How can an antibody grip a surface where acidic side chains and exposed backbone surround a few hydrophobic residues? Burying polar groups costs them their water, so a binder must offer partners in return. That is the problem posed by this HPt domain-containing protein from Gammaproteobacteria.

Target: MSEYSYGWEKLHVSIHALAGPGTQSERLVNAVVFNLIHIDSGVDLPPSIRDEFEEFISYISSGEPKGEEGTVEAKVNTFSDFDLKLAVERIISFYDQVCRYMEPS

Starting antibody Fv: VH: QVQLVQSGGGLVKPGGSLRLSCAASGFTLSNYPMSWIRQAPGKGLEWVSDIIDDNGHTEYADFVKGRLTISRDNVKNSMYLHMNSLRVEDTAVYYCARHDLYFNVWGQGTLVTVSA VL: EIVMTQSPGTLSLSPGETATLSCRASQMVSTYRVAWYQQRRGQAPRLLIYGASTRATDTPDRFRGSGSGTDFILTISRLEPEDFAVYYCQYSGGRPSTFGQGTKLEIK

A model of the two together, with the target as the first chain:
């Protein structure tokens, strides 16, 4: 079992969330909230992507709720179409990079 | 407005079972990760379990694995902690909580007492 | 696994004073994963500070969080009677998520 298998699995499922039903905003929030926030980068990710991943989660979880939403939803609610596209592309890039550490099945 | 209301605790003998309930109002429970957190009398907070998504992904602390099962009923907008093979050291107030990175909504807590 | 160690265990102060509560992580942690909770006697915990330094909704401005790396501080200025409670720090990155053991802030 690869030492990065948990990180890979959470990124893998997050890609399926991004490809799933709902608006792009809803899919992005679900991908992050149900999957990516559970990754401990120091344990679950290769050193080469840790800083960028931590910066991404810090960024996307930096919203200030106006009501009862969480911080990720609060942040994504501020996103333009460009912000949404960029965030999705960053998640795909993390997945691609972690995949290079995994053994072919 | 946003609220978690708990029920189902009580006194049980070692080896017994209980089901704790956590009902959400003001939000759709299945749109958020949910957790159970416990606090033994006079002690600190201790994470017990998560239910992560609609696909039923669950995680458990090692000390409860195999004895406790978390589940969700989307129609009732509720989650449950099914507790089996209870031990005296499981005596605690059990909280349900909603989170993203942080536990931002908490239930009022339910006391479970396991005593011979 | 990350252990969060709080000090002091108990802090005895009077209303109007300033409390300083410490939380140390066993290794470097990301600040965005550090939070503080308040638990008044007989109540559930409530989120007080998230991201190490950002006040949650309805947290009075006398509560200030700071720190990075391994050392995190909660400062409570101009203590009010309702502030005498137990405070927990939390790191949300581990499996399990870890809480400190708590600091009890009690009236002198």
């Amino acid at each position: 079992m690869s030492e990065y298998s948990y990180g890979w699995e959470k990124l893998h499922v997050s890609i399926h969330a991004l490809a799933g039903p709902g608006t792009q905003s809803e899919r992005l929030v679900n991908a992050v909230v149900f999957n990516l926030i559970h990754i401990d980068s120091g344990v679950d990710l290769p050193p080469s992507i840790r800083d960028e991943f931590e910066e991404f989660i810090s960024y996307i979880s930096s919203g200030e709720p106006k009501g009862e939403e969480g911080t990720v939803e609060a942040k994504v609610n501020t996103f333009s179409d460009f912000d949404l596209k960029l965030a999705v592309e960053r998640i795909i890039s993390f997945y691609d990079q972690v995949c290079r550490y995994m053994e072919p099945s | 407005q946003v609220q978690l209301v708990q029920s189902g605790g009580g006194l049980v003998k070692p080896g017994g079972s209980l089901r704790l309930s956590c009902a959400a109002s003001g939000f759709t429970l299945s749109n958020y990760p949910m957790s159970w957190i416990r606090q033994a009398p006079g002690k600190g907070l201790e994470w017990v379990s998560d239910i992560i998504d609609d696909n039923g992904h669950t995680e458990y602390a090692d000390f409860v694995k195999g004895r406790l099962t978390i589940s969700r009923d989307n129609v009732k907008n509720s989650m449950y902690l099914h507790m089996n093979s209870l031990r005296v050291e499981d005596t605690a107030v059990y909280y349900c909580a909603r989170h993203d990175l942080y536990f931002n909504v908490w239930g009022q807590g339910t006391l479970v007492t396991v005593s011979a | 696994e990350i252990v969060m160690t709080q000090s002091p265990g108990t802090l005895s102060l009077s209303p109007g004073e300033t409390a300083t509560l410490s939380c140390r992580a066993s290794q470097m942690v990301s600040t965005y994963r550090v939070a503080w909770y308040q638990q008044r006697r007989g109540q559930a915990p409530r989120l007080l500070i998230y991201g190490a330094s950002t006040r949650a909704t309805d947290t009075p401005d006398r509560f200030r969080g700071s720190g990075s790396g391994t050392d995190f501080i909660l400062t409570i200025s101009r203590l009010e009677p309702e502030d005498f409670a137990v405070y927990y720090c939390q790191y949300s990155g581990g499996r399990p998520s870890t809480f400190g053991q708590g600091t009890k802030l009690e009236i002198k």

Every structure and verdict here comes from prediction, and none from measurement. H: and L: mark the antibody's heavy and light chains, each numbered sequentially; unprefixed residues are the target's. Each candidate is built from and compared with the incumbent, the best design so far.

Q: What does H:Asp100→Ser do in CDR-H3?

A: It is predicted to weaken binding. Aspartate hydrogen-bonds to Thr71 and the backbone of Thr71 and Val72. Serine, shorter and uncharged, keeps only contact with Val33, suggesting that the carboxylate anchors this loop.

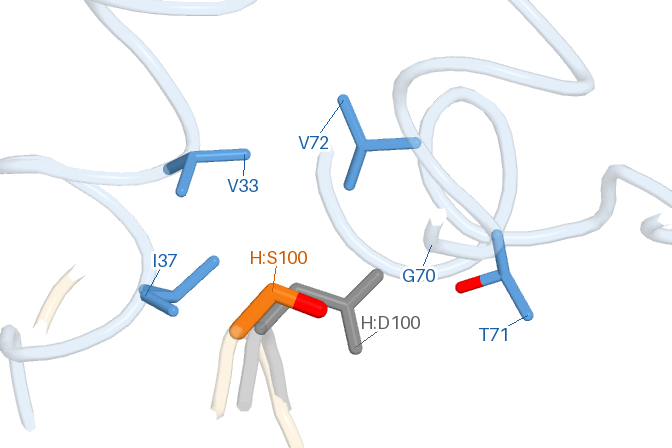
H:Asp100→Ser near Val33, Thr71 and Val72, with old side chain gray, new orange and target residues blue. In every panel, a dashed line is a polar contact in that particular model; the discussion ignores those that don't recur across predictions.

Q: What about L:Ser92→Asp in CDR-L3?

A: The predicted effect is strongly negative. Serine only grazes Ile37, and the candidate has no reliable pose. Charge may be unwelcome here, but contacts cannot establish that.

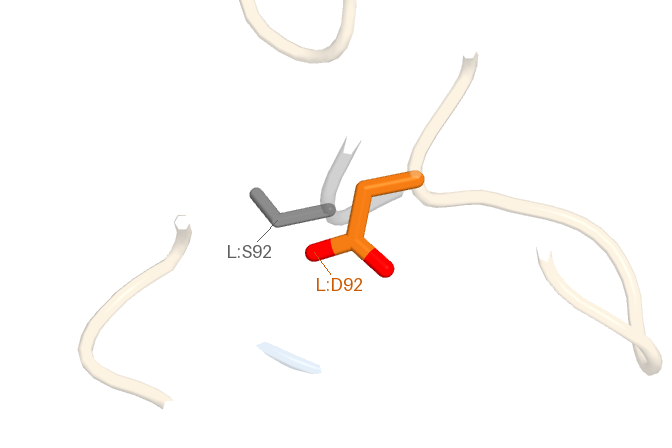
L:Ser92→Asp, with no target residue close enough to draw.

Q: Suppose we combine H:Glu59→Val and H:Asp100→Leu?

A: This is predicted to impair binding severely, and no trustworthy pose emerges. These hydrocarbon side chains cannot reproduce the hydrogen bonds from H:Glu59 to Tyr6 or from H:Asp100 to Thr71 and Val72. Either loss could contribute.

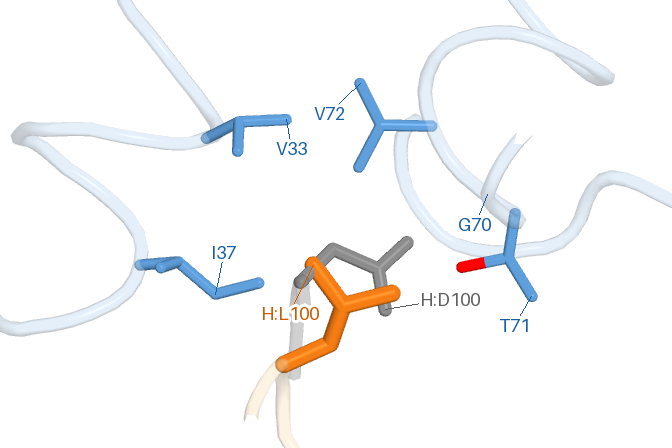
H:Asp100→Leu beside Val33, Thr71 and Val72.

Q: How does L:Arg33→Leu fare in CDR-L1?

A: Predicted binding is about unchanged, so arginine stays. Its hydrogen bonds to the Ile37 and Ile39 backbone give way to leucine resting against Asp40. New bonds from L:Ser30 and L:Tyr32 may compensate.

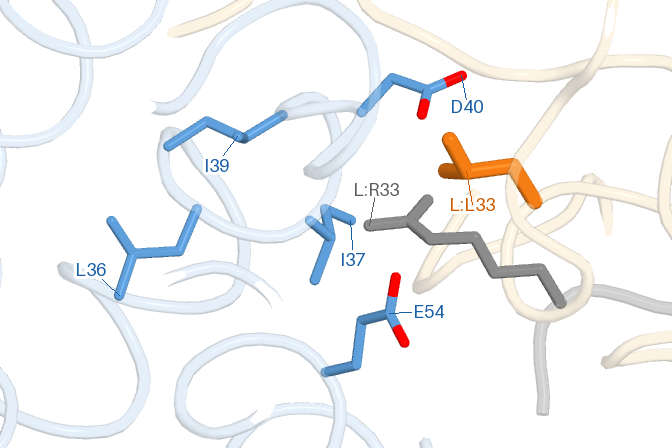
L:Arg33→Leu beside Ile37, Ile39 and Asp40.

Q: And H:Tyr32→Phe, H:Ile52→Thr and H:Tyr102→Phe, spanning the heavy-chain loops?

A: The trio is predicted to improve binding and becomes the incumbent. H:Phe32 trades the hydroxyl's bond to Glu73 for packing against Glu69 and Gly70. H:Thr52 loses Phe34 packing but adds a backbone hydrogen bond to His38, while H:Phe102 has no lasting contact. No single change can claim the credit.

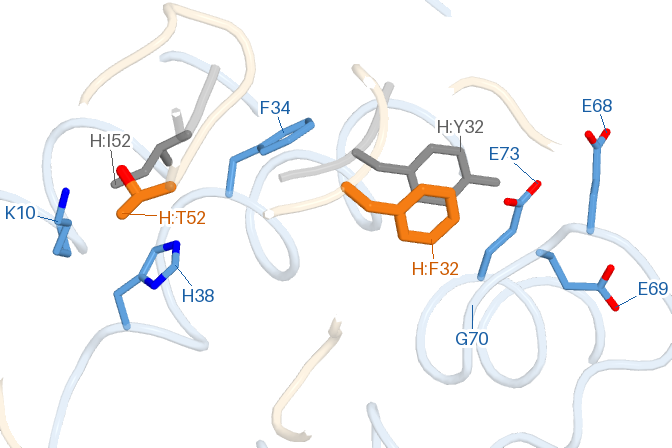
H:Tyr32→Phe and H:Ile52→Thr with Phe34, His38, Glu69, Gly70 and Glu73.

Q: What follows from H:Asn31→Tyr in CDR-H1 with L:Gly94→Lys in CDR-L3?

A: The pair is predicted to weaken binding greatly, leaving no dependable pose. H:Asn31 skims Val33 and Phe34, and L:Gly94 skims Asp40. Larger residues may crowd these edges, or the loop may need glycine's flexibility.

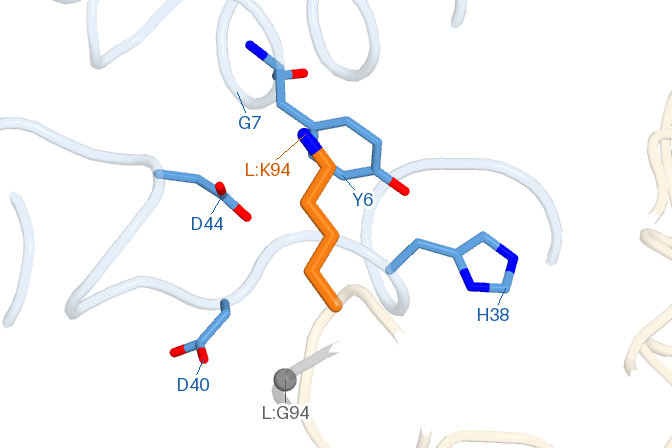
L:Gly94→Lys, laid onto the earlier pose, near His38, Asp40 and Asp44.

Q: What happens with L:Ser30→Tyr in CDR-L1?

A: The predicted effect is positive, and tyrosine is carried forward. Serine's hydrogen bonds to Ser41 and Glu54 are replaced by a ring lying against Glu54. Covering more of this helix plausibly outweighs exposed bonds that compete with water.

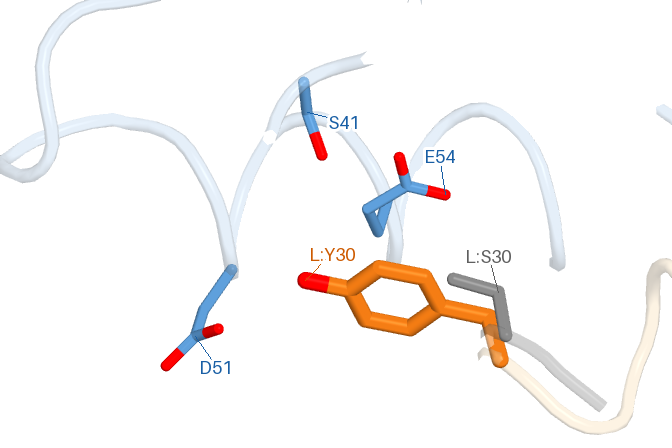
L:Ser30→Tyr near Ser41, Asp51 and Glu54, with the old binder laid onto the new pose.

Q: Now take H:Thr52→Ile, H:Asn104→Gln and L:Tyr32→Asn together?

A: The set is predicted to strengthen binding and is adopted. H:Ile52 restores packing against Phe34 and His38, which the threonine now only brushes. L:Asn32 gives up tyrosine's Ile57 contact but hydrogen-bonds to both the side chain and backbone of Glu54. H:Gln104 stays peripheral. Packing and polar fit may both help.

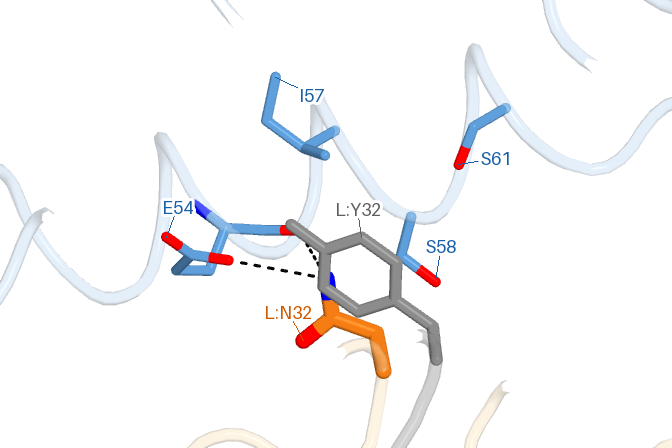
L:Tyr32→Asn beside Glu54, Ile57 and Ser58.

Q: Does L:Gly93→Ser in CDR-L3 matter?

A: The predicted effect is neutral, and glycine remains. Either residue merely skirts Ile39 and Asp40, so the hydroxyl apparently adds little.

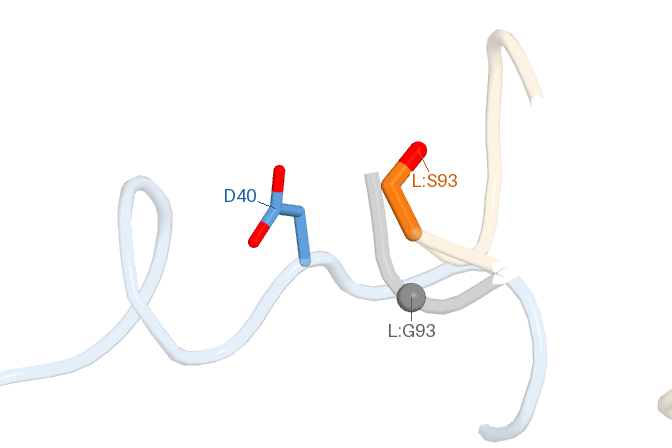
L:Gly93→Ser near Asp40.

Q: What of H:His57→Asn in CDR-H2 with H:Gln104→Leu in CDR-H3?

A: Predicted binding holds level, and the incumbent stands. Before and after, these positions lie just within reach of Lys10 and Thr71 respectively, which may explain their tolerance.

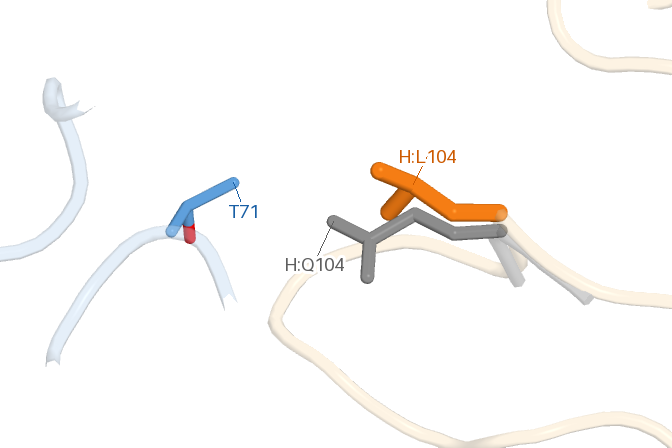
H:Gln104→Leu near Thr71.

Q: Where do H:Gly26→Glu, H:Ile52→Val and H:Leu101→Asp lead?

A: Together they are predicted to impair binding sharply. H:Val52 keeps His38 but loses Phe34. H:Asp101 surrenders leucine's packing against Ile37 and Ile57, putting charge beside hydrocarbon, while H:Glu26 sits near the like-charged Glu68. Each is a plausible cost.

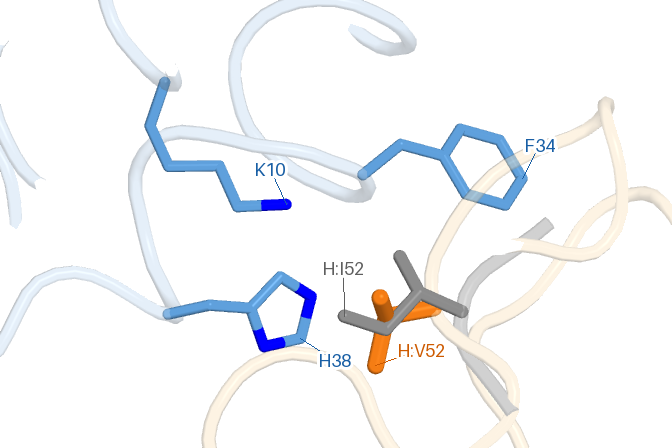
H:Ile52→Val with Lys10, Phe34 and His38.

Q: What if we make the reversal L:Tyr30→Ser?

A: It is predicted to weaken binding. In the incumbent, tyrosine lies across Arg50, Asp51 and Glu54 and hydrogen-bonds to Asp51. Serine reaches only Glu54, supporting the value of that coverage.

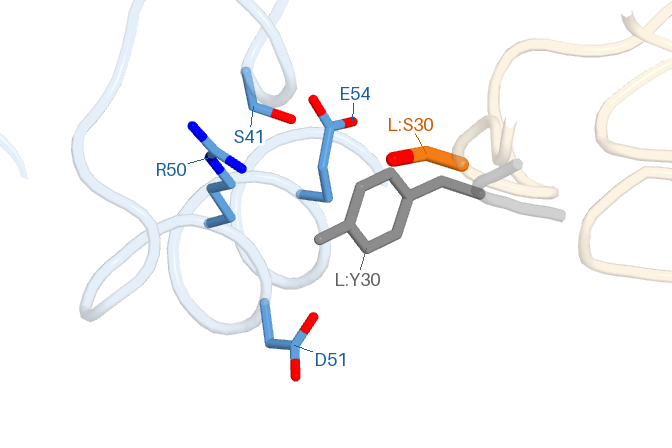
L:Tyr30→Ser beside Arg50, Asp51 and Glu54.

Q: How about H:His57→Asn, this time with L:Pro96→Ser in CDR-L3?

A: This pairing is predicted to improve binding, and both changes are kept. H:Asn57 remains marginal to Lys10, and L:Ser96, like proline, has no stable contact. Elsewhere H:Arg98 gains a hydrogen bond to the Glu69 backbone, and L:Tyr30 to the Asp51 backbone. The loops may settle differently, but direct contacts do not explain the gain.

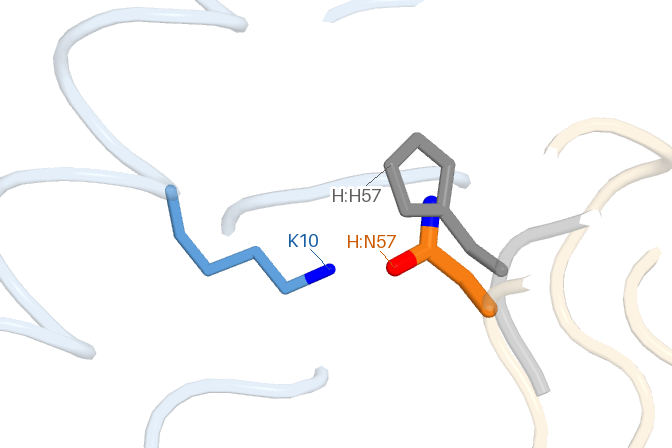
H:His57→Asn near Lys10.

Q: What comes of H:Ile52→Gln with L:Arg95→Gln in CDR-L3?

A: The predicted effect is negative. H:Gln52 hydrogen-bonds to Lys10 but lets go of Phe34. L:Gln95 keeps Tyr6 contact, while arginine's salt bridge with Asp44 becomes a hydrogen bond. The new bonds seem not to repay the lost packing and charge pairing.

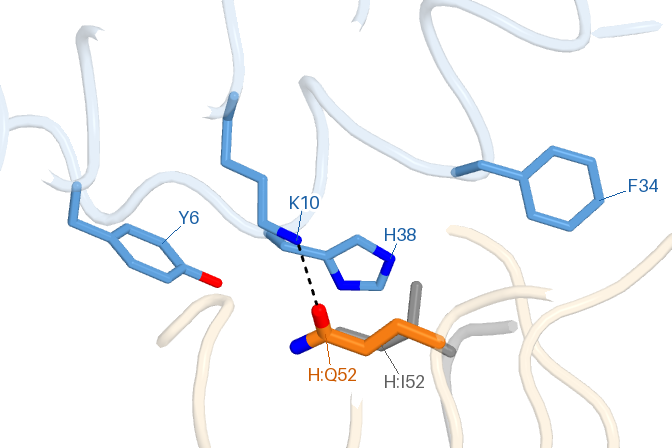
H:Ile52→Gln with Lys10, Phe34 and His38.

Q: Consider H:Asp100→Lys, L:Tyr30→Phe and L:Tyr91→Lys: what results?

A: The combination is predicted to weaken binding drastically. H:Lys100 abandons the Thr71 and Val72 hydrogen bonds and lies against His38. L:Phe30 retains its packing but cannot hydrogen-bond to Asp51. L:Lys91 forms a salt bridge with Asp40, which tyrosine hardly reaches, yet that apparently cannot offset the losses.

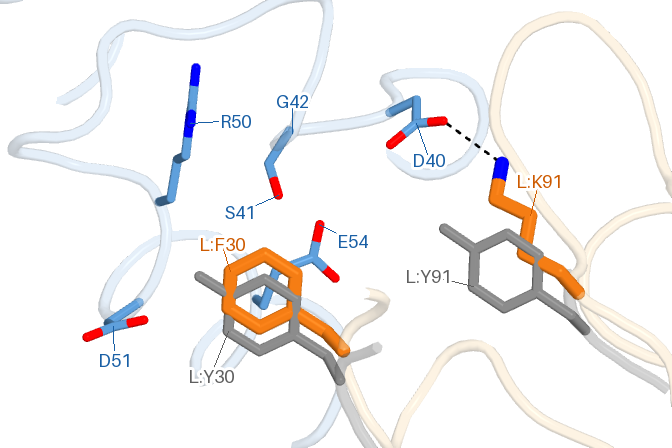
L:Tyr30→Phe and L:Tyr91→Lys with Asp40, Arg50, Asp51 and Glu54.

Q: What do H:Arg98→Lys in CDR-H3 and L:Arg95→Trp bring?

A: They are predicted to impair binding. Lacking arginine's broad array of donors, H:Lys98 holds the backbone of Glu68 but not Glu69. L:Trp95 adds contacts with His38 and Asp40, but only hydrogen-bonds to Asp44. Extra contact may not replace a salt bridge, though either change could be responsible.

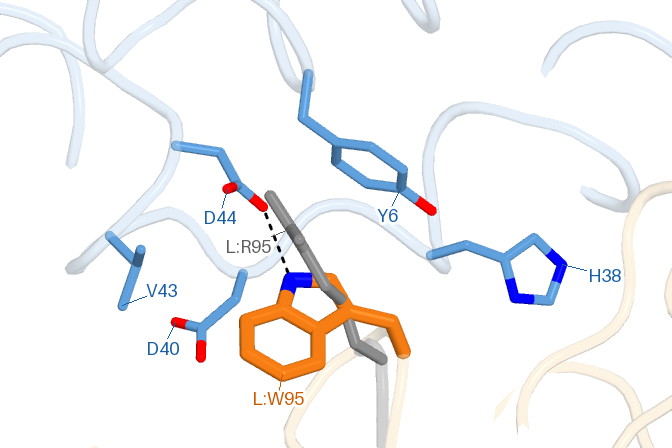
L:Arg95→Trp with Tyr6, His38, Asp40 and Asp44.

Q: And L:Tyr30→Leu with L:Gly94→Asn?

A: The predicted effect is heavily negative. L:Leu30 keeps Glu54 but loses Arg50 and Asp51, hydrogen bonds included. L:Asn94 presses against Asp40, whereas glycine only borders Ile37 through Ile39. Lost coverage and a strained loop could both contribute.

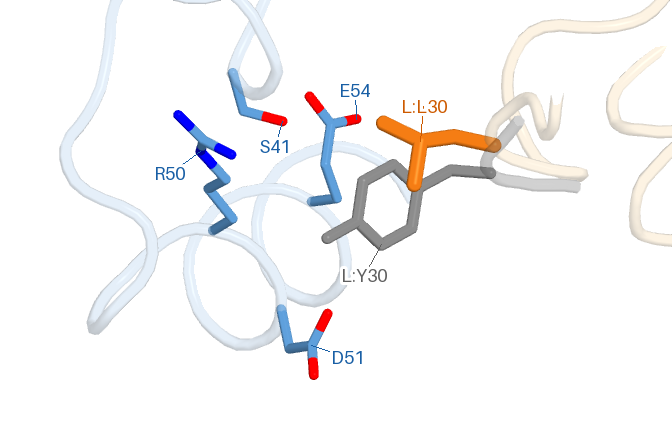
L:Tyr30→Leu beside Arg50, Asp51 and Glu54.

The best design overall carries H:Tyr32→Phe, H:His57→Asn, H:Tyr102→Phe, H:Asn104→Gln, L:Ser30→Tyr, L:Tyr32→Asn and L:Pro96→Ser. It has a confidently modelled interface and is predicted to bind far better than the start.

Final design: VH: QVQLVQSGGGLVKPGGSLRLSCAASGFTLSNFPMSWIRQAPGKGLEWVSDIIDDNGNTEYADFVKGRLTISRDNVKNSMYLHMNSLRVEDTAVYYCARHDLFFQVWGQGTLVTVSA VL: EIVMTQSPGTLSLSPGETATLSCRASQMVYTNRVAWYQQRRGQAPRLLIYGASTRATDTPDRFRGSGSGTDFILTISRLEPEDFAVYYCQYSGGRSSTFGQGTKLEIK

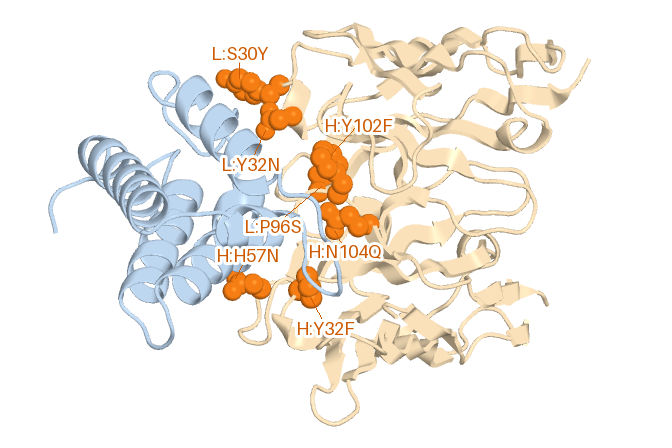
The final complex, target pale blue and binder pale orange, with side chains that differ from the start as orange spheres.

What, then, does this target want? The predictions most clearly favor H:Asp100, a carboxylate for the Thr71 and Val72 backbone, and L:Tyr30, a ring covering Arg50, Asp51 and Glu54 with a hydroxyl for Asp51. On evidence from combined changes, they also favor hydrophobic H:Ile52 against Phe34 and His38, H:Leu101 against Ile37 and Ile57, and an amide at L:Asn32 for Glu54. Arginine appears to suit H:Arg98, facing the Glu68 and Glu69 backbone, and L:Arg95, paired with Asp44.

The predictions argue against aspartate at L:Ser92 and, less certainly, against enlarging L:Gly94 or putting charge against the hydrophobic patch. Even on this acidic surface, they favor positive charge where it has a well-placed partner and displaces no existing anchor.